The target was a four-helix bundle protein from the Microgenomates group.

Target sequence: MERSSSAVIDAIAEAYSSYYFNDKIKILYSGRREAGETQSHIRKLEGKGYINNEKANEVILEYEGLIRGINAFINDLKKQRESKKDKGV

Starting nanobody, numbered sequentially along the chain: QVQLAETGGGLVQPGGARTLSCAASESITDFLLMGWYRQAPGKPRELVAEIDDNGDTFYGDSLKGRFTISRDNAANTVNLQMNNLAPEDTALYYCNARRFVGGLSQPYWGQGTQVTVSS

Folding the sequences together gives this model.
């Protein structure tokens, strides 16, 4: 769990440090995919009895919010990219 | 450090209405998502509503139609209008805000405001 959470954090930080909109967006799509894979992994751990239903649901809720945040960030970057294309140069 | 302050909680009669307000110590335009979660005694925390920086809203499955989230950039608040309240809406309501700055992805939480629906 911590390593998957760290991978999402690393993707977000990498996107912030990139110069190009397309690179930022690509990195964020990868981070979103990692967050979804973490949710699936949480359900597997619950099914095997390593974590209870209450804890699994709590973590799933946290990752749902993170994914929505990543989606909002991607949408903002797409709008910024289109605005700069409209200005040319 | 971002601080979120909830107001508007209290006792309300069944069928009543209430507006919760969340003020942020920084401009709310700095956040990608802001919203409300709640936790009733003995139940897990659940999403009530969120609004992103484009004005798009997301609601918990059982809350659609009775609750409305809005953003007021001039007042620097995110507001939750709750209508037709029932005892099952009794919970501690938390403001939540999320942004990604310098790789920090953890959400910010308020301390919560209690809403109690009772006859």

All structures and binding effects described here came from computed models, not from measurements.

Trial 1 made p.Asp53Ser in CDR2 and p.Gly102Tyr in CDR3, and predicted affinity was higher. The binder's Asp53 had sat near the target's Asp76, so a neutral serine probably relieved repulsion between like charges. Ser53 only brushed target Ala72, against which binder Asp52 now packed. Tyr102, like the glycine before it, scarcely reached target Tyr16. Neither edit was tested alone, and both entered the working design.

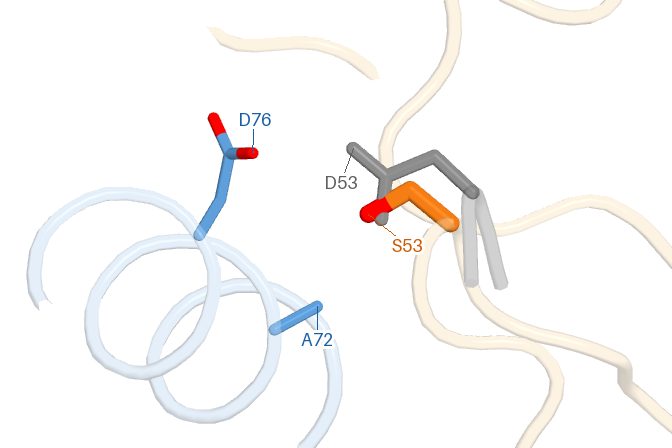
Close-up of p.Asp53Ser with target Ala72 and Asp76, showing the old side chain in gray, the new one in orange and target residues in blue. In every panel, a dashed line is a polar contact in that particular model; some don't hold up in repeat predictions, and the text doesn't count them.

Trial 2 combined p.Ser105Phe and p.Pro107Phe in CDR3, giving much lower predicted affinity. The binder's Ser105 had grazed target Ile12 and Leu66, and its replacement packed against Leu66. Phe107 lost the proline's faint contact with target Glu62. These small changes did not explain the drop, though removing a rigid proline may have unsettled the loop. Neither edit was kept.

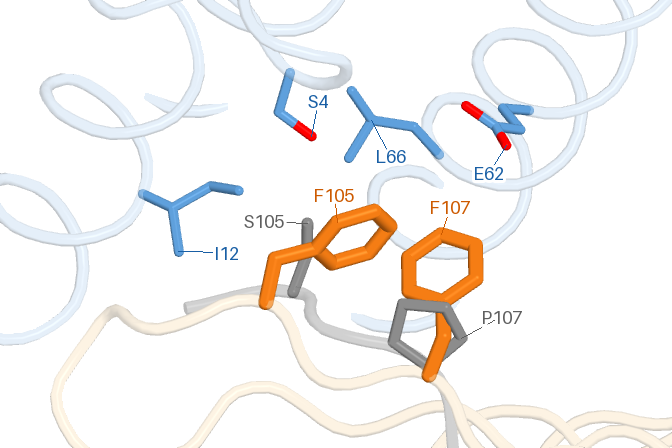
The edits p.Ser105Phe and p.Pro107Phe, with target Ser4, Ile12, Glu62 and Leu66.

Trial 3 tried p.Leu104Phe together with p.Ser105Phe and p.Pro107Phe. Predicted affinity was again much lower than for the working design. Binder position 104 had no lasting contact with either side chain, Phe105 again lay against target Leu66, and Phe107 just reached target Glu62. The extra ring did not rescue the other two, and all were discarded.

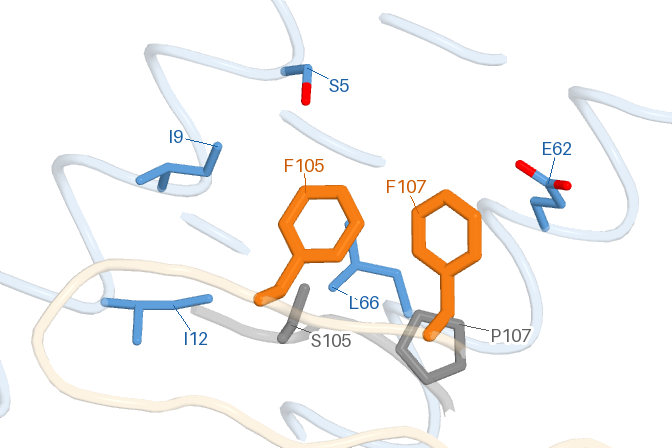
The edits p.Ser105Phe and p.Pro107Phe, with target Ser5, Ile9, Ile12, Glu62 and Leu66.

In trial 4, p.Asn54Leu in CDR2 and p.Arg98Thr in CDR3 left predicted affinity far lower. The binder's Asn54 had hydrogen-bonded to target Lys79, and its Arg98 had rested against target Gly65 and Leu66. The variant could not be placed on the target with confidence, so there were no new contacts to explain the result or separate the edits. It was set aside.

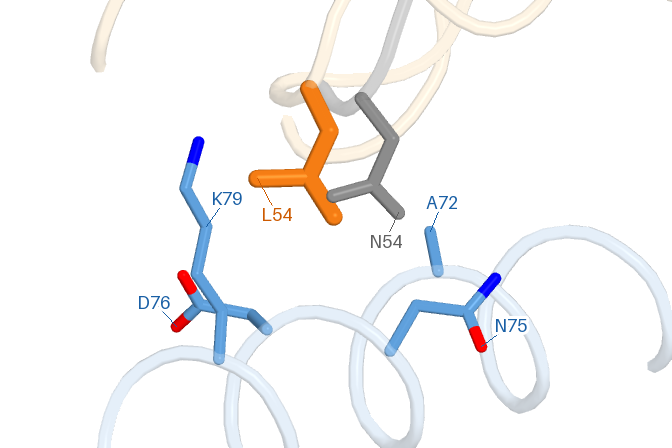
The edit p.Asn54Leu, with target Ala72, Asn75, Asp76 and Lys79.

Trial 5 made p.Asn54Ser, p.Arg98Ser and p.Ser105Met, with predicted affinity essentially unchanged. The binder's Ser54 packed against target Lys79 in place of the hydrogen bond, and Ser98 lost touch with the target. Met105 covered target Gly65 and Leu66, where the arginine had been, while binder Leu32 gained target Gly69. Gains and losses may have cancelled, and the working design stayed as it was.

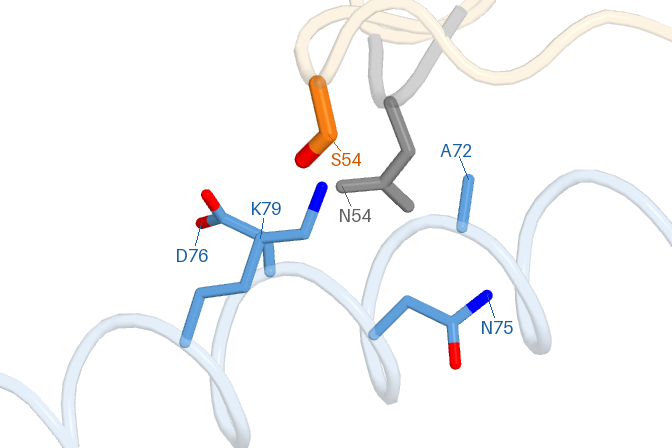
The edit p.Asn54Ser, with target Ala72, Asn75, Asp76 and Lys79.

Trial 6 brought together p.Glu50Asp and p.Asn54Leu in CDR2 with p.Ser105Phe, and predicted affinity rose. The binder's shorter Asp50 kept the salt bridge to target Arg68. Leu54 traded a hydrogen bond for packing on target Asn75 and Lys79, whose long carbon chain can accommodate a nonpolar neighbour. Phe105 settled against target Ile12 and Gly69, where the lack of a side chain leaves room for a ring.

Binder Leu32, Leu33 and Pro44 gained contacts with target Asp76, Ala72 and Asn57, respectively. Binder Tyr37 lost its hydrogen bond to target Arg68, and binder Phe100 left target Gly69 and Ile70. All three edits were carried forward. Two had appeared in unfavourable combinations, which suggested that their effects depended on the accompanying edits.

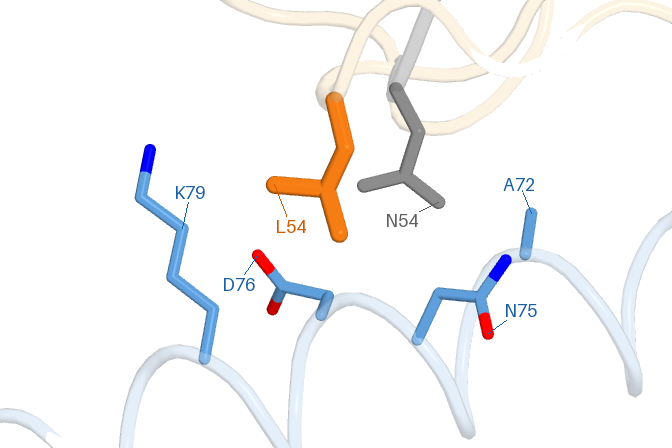
The edit p.Asn54Leu, with target Ala72, Asn75, Asp76 and Lys79.

Trial 7 paired p.Asp52Asn in CDR2 with p.Arg98Phe, and predicted affinity came out much lower. The binder's Asp52 had packed on target Ala72 and hydrogen-bonded to target Asn75, whereas Arg98 by now only skimmed target Gly65 and Leu66. No reliable binding arrangement emerged, so either the lost carboxylate or the added ring could have been responsible. Both edits were dropped.

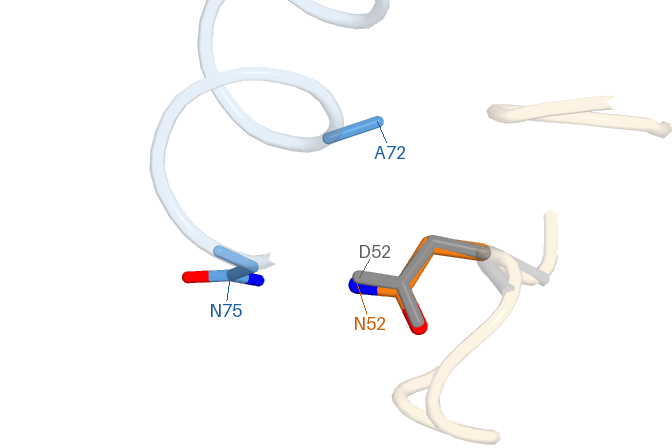
The edit p.Asp52Asn with target Ala72 and Asn75, the variant overlaid on the earlier design's pose.

Trial 8 introduced p.Leu54Asp and p.Arg98Gln, which lowered predicted affinity sharply. The binder's Asp54 replaced the leucine's packing with a salt bridge to target Lys79, and Gln98 hydrogen-bonded to the backbone of target Gly65. CDR3 gained some packing, but binder Leu32 and Leu33 lost target Ala72, and binder Leu47 lost target Glu64. The new polar bonds apparently did not compensate, perhaps because Asp54 also brought negative charge near target Asp76. The pair was not kept.

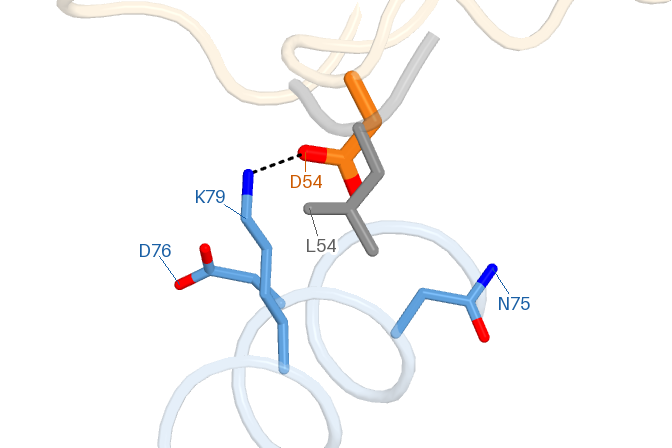
The edit p.Leu54Asp, with target Asn75, Asp76 and Lys79.

Trial 9 made p.Leu33Glu in CDR1 alongside p.Asp52Asn. Predicted affinity was far lower, and the variant was discarded. The binder's Leu33 had lain against target Arg68 and Ala72, beside Asp52's contacts with Ala72 and Asn75. Glutamate might pair with arginine, but burying its charge against alanine would be costly. With the modelled placement uncertain, that remained conjecture, as did the role of Asn52.

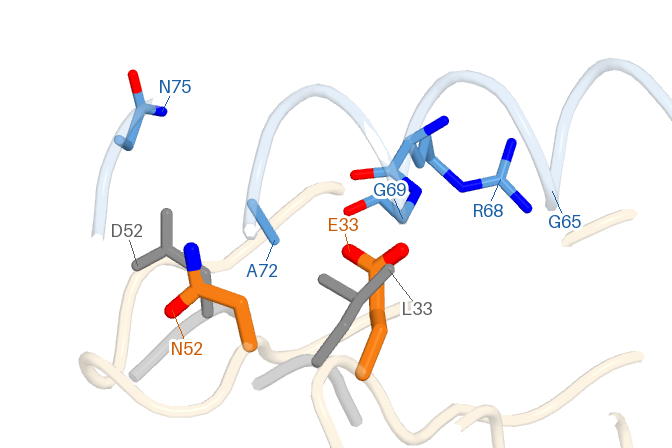
The edits p.Leu33Glu and p.Asp52Asn, with target Gly65, Arg68, Gly69, Ala72 and Asn75.

In trial 10, p.Asp30Asn in CDR1, p.Asp52Thr and p.Leu54Gly gave lower predicted affinity. Binder position 30 made no steady contact before or after. Thr52 still packed on target Ala72 but lacked the hydrogen bond to Asn75, and Gly54 gave up target Asn75 and Lys79. Binder Phe100 gained packing while Leu32, Leu33 and Pro44 lost some. A weaker CDR2 hold was the likely cause, and nothing was carried forward.

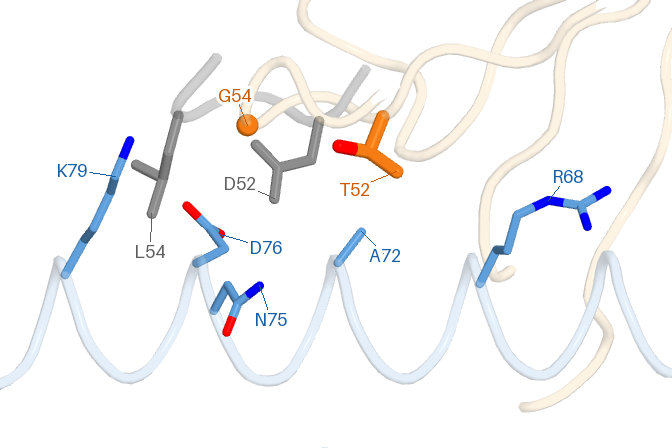
The edits p.Asp52Thr and p.Leu54Gly, with target Arg68, Ala72, Asn75, Asp76 and Lys79.

Trial 11 combined p.Asp30Asn with p.Phe100Gln in CDR3, and predicted affinity fell. Binder position 30 again stayed clear of the target. Phe100 had covered target Ile12, Tyr16 and Phe73, whereas Gln100 held none of them, probably being too polar for that hydrophobic patch. Binder Val101 and Leu104 picked up target Tyr16 and Ile12, respectively, but binder Asp56 lost its hydrogen bond to target Asn75. The working design stood.

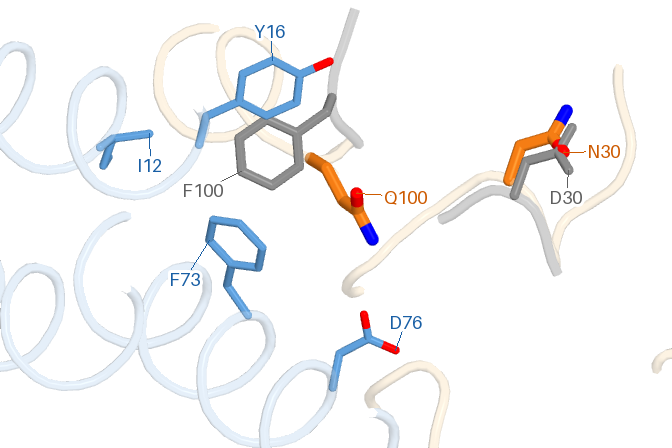
The edits p.Phe100Gln and p.Asp30Asn, with target Ile12, Tyr16, Phe73 and Asp76.

Trial 12 made p.Leu32Tyr in CDR1, p.Asp50Val and p.Phe100Thr, for a much lower predicted affinity. The edits altered the binder's packing on target Ala72, Phe73 and Asp76, removed its charged partner for target Arg68, and shrank the residue covering the hydrophobic patch. The model found no dependable placement, so the loss could not be assigned to any one edit. None was retained.

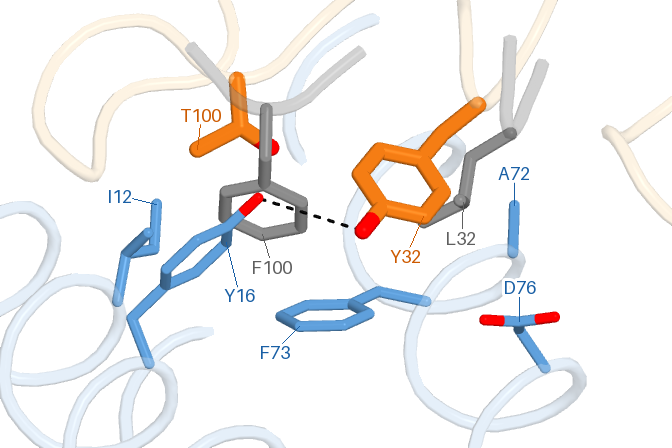
The edits p.Leu32Tyr and p.Phe100Thr, with target Ile12, Tyr16, Ala72, Phe73 and Asp76.

With p.Arg98Thr and p.Phe100Leu in trial 13, predicted affinity was higher. The binder's Thr98 gave up only the arginine's marginal contact with target Gly65 and Leu66. Leu100 released target Ile12 but kept Tyr16 and Phe73, while binder Phe105 extended onto target Ile70 and Phe73. Smaller neighbours may have let that ring seat more fully while the patch stayed covered. Both edits joined the working design, although p.Arg98Thr had fared poorly in the different setting of trial 4.

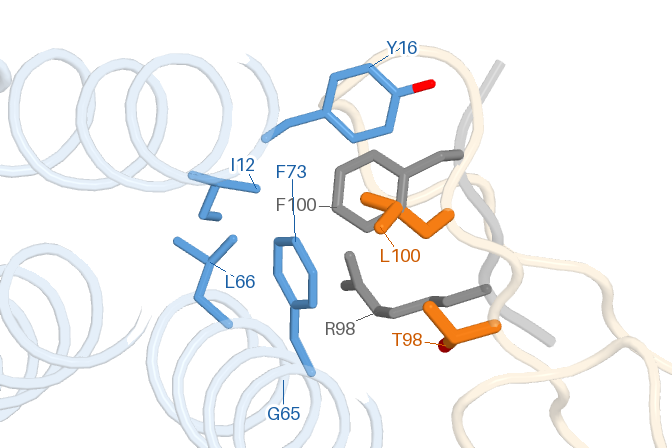
The edits p.Phe100Leu and p.Arg98Thr, with target Ile12, Tyr16, Gly65, Leu66 and Phe73.

Trial 14 tested p.Asp30Ser and p.Leu104Phe, and predicted affinity stayed about level. Binder position 30 remained out of contact. Phe104 packed on target Ile9, which the leucine had only grazed, but this apparently peripheral contact brought no clear benefit. The edits were not adopted.

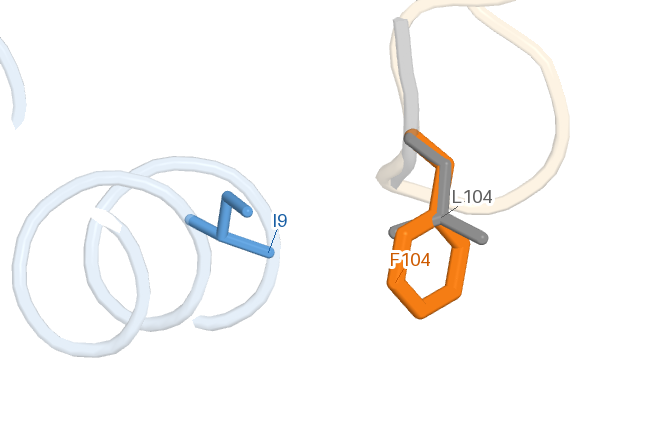
The edit p.Leu104Phe, with target Ile9.

Trial 15 made p.Ser53Ala and p.Phe58Tyr in CDR2, plus p.Tyr102Phe. Predicted affinity hardly moved. The binder's Ala53 lost the serine's faint contacts with target Asp76 and Lys79, Tyr58 packed on target Arg68 as phenylalanine had, and Phe102 still only brushed target Tyr16. Binder Leu32 lost target Asp76. The hydroxyl groups added or removed seemed to matter little, and the working design was unchanged.

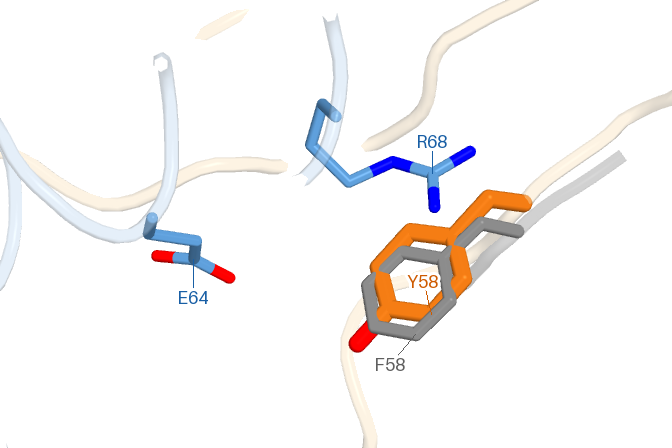
The edit p.Phe58Tyr, with target Glu64 and Arg68.

Trial 16 paired p.Phe58Asn with p.Gly103Val in CDR3, yielding lower predicted affinity. The binder's Asn58 still met target Arg68, though without an aromatic face. Val103 packed on target Ile9, Ile12 and Ala13, where glycine had made only light contact. The binder shifted, and its Asp52 gained a salt bridge to target Arg68, but framework residues Tyr37, Pro44 and Arg45 left target Leu61 and Asn57. Added bulk in the loop may have levered the framework away. Both edits were rejected.

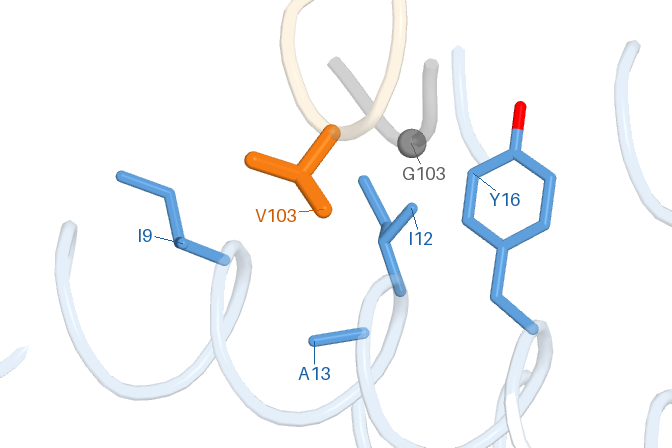
The edit p.Gly103Val, with target Ile9, Ile12, Ala13 and Tyr16.

Trial 17 made p.Gly103Ala and p.Phe105Asp, and predicted affinity was much lower. Neither new residue held the target, whereas the binder's Phe105 had spanned target Ile12, Gly69, Ile70 and Phe73. The binder moved, and its Leu33, Pro44 and Leu47 lost contacts. A carboxylate was probably ill suited to that nonpolar surface, though the lost glycine may also have mattered. Neither edit went forward.

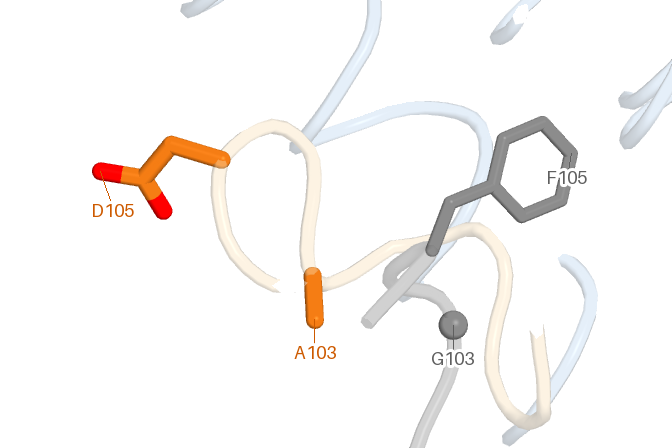
The edits p.Phe105Asp and p.Gly103Ala, with the old binder overlaid on the new pose and no target residue near enough to draw.

In trial 18, p.Leu33Tyr and p.Leu100Ile produced far lower predicted affinity. The binder's Tyr33 kept target Ala72 but lost Arg68, while Ile100 retained target Tyr16 and Phe73. Binder Ser53 gained hydrogen bonds to target Asp76 and Lys79, yet the framework again lost target Leu61 and Asn57. The larger tyrosine may have disturbed the fit, although isoleucine's different branching could not be excluded. The pair was discarded.

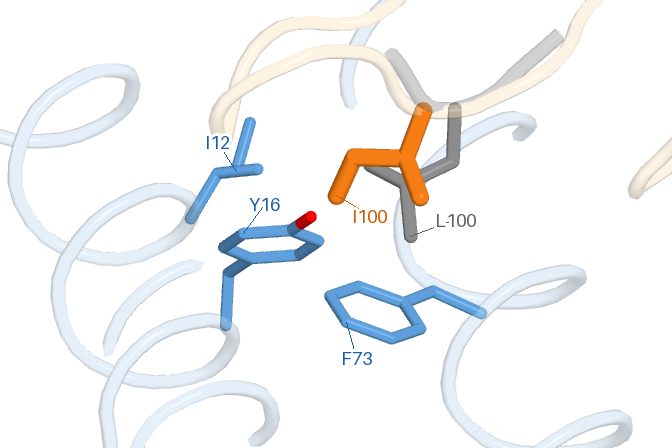
The edit p.Leu100Ile, with target Ile12, Tyr16 and Phe73.

Trial 19 combined p.Leu32Glu and p.Phe58Ile, and predicted affinity dropped steeply. The binder's Leu32 had packed on target Ala72, Phe73 and Asp76, and its Phe58 on target Arg68. Glutamate would put charge beside nonpolar residues and an aspartate, and isoleucine offers arginine no ring. These remained inferences, since the variant's position on the target was unresolved. It was not kept.

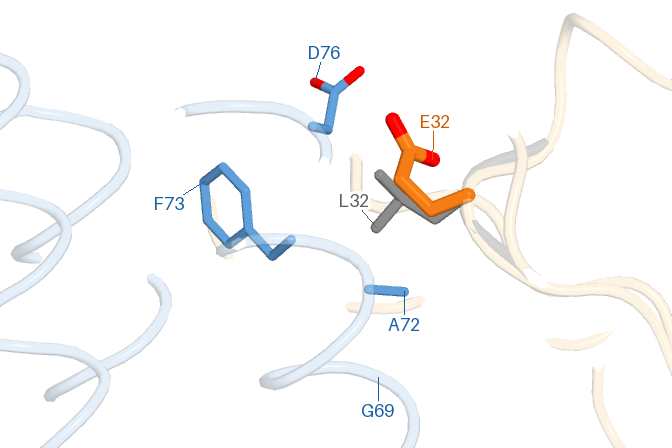
The edit p.Leu32Glu with target Gly69, Ala72, Phe73 and Asp76, the variant overlaid on the earlier design's pose.

The best design overall came from trial 13 and carried p.Glu50Asp, p.Asp53Ser, p.Asn54Leu, p.Arg98Thr, p.Phe100Leu, p.Gly102Tyr and p.Ser105Phe. Its predicted affinity was far higher than that of the starting nanobody, and its interface was modelled with confidence.

Final sequence: QVQLAETGGGLVQPGGARTLSCAASESITDFLLMGWYRQAPGKPRELVADIDSLGDTFYGDSLKGRFTISRDNAANTVNLQMNNLAPEDTALYYCNATRLVYGLFQPYWGQGTQVTVSS

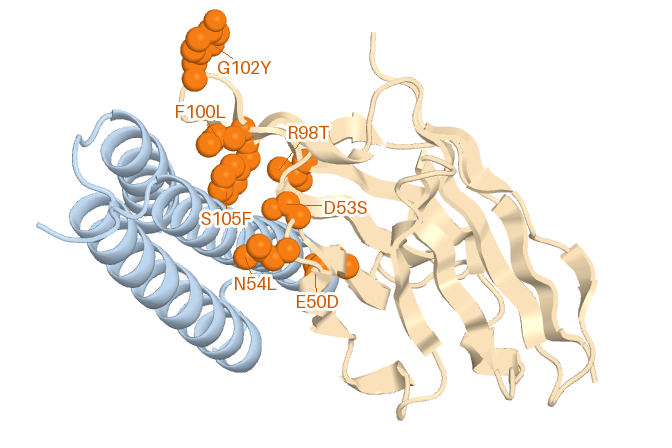
The whole final complex, with the target in pale blue, the binder in pale orange and side chains that differ from the start as orange spheres.

The predictions favoured nonpolar cover for the target's Ile12, Tyr16, Gly69, Ile70 and Phe73, supplied by binder Leu100 and Phe105, with Leu32 and Leu33 around target Ala72. For target Arg68, they favoured an acid at binder position 50 and an aromatic ring at 58. Around target Asn75 and Lys79, they favoured hydrogen bonding from binder Asp52 and Asp56, packing from Leu54, and a small neutral residue at 53. The binder's unedited Tyr37, Pro44, Arg45 and Leu47 completed the interface along target Asn57, Leu61, Glu64 and Arg68.

Binder positions 30, 102 and 104 looked tolerant, and 98 did not need to touch the target. The predictions disfavoured designs with acids at binder positions 32, 33, 54 or 105, tyrosine at 32 or 33, polar residues at 100, or replacements for Asp52, Gly103 or Pro107. Because every trial combined edits, these preferences were inferred from combinations. New salt bridges and hydrogen bonds did not raise predicted affinity when they came at the expense of the existing packing.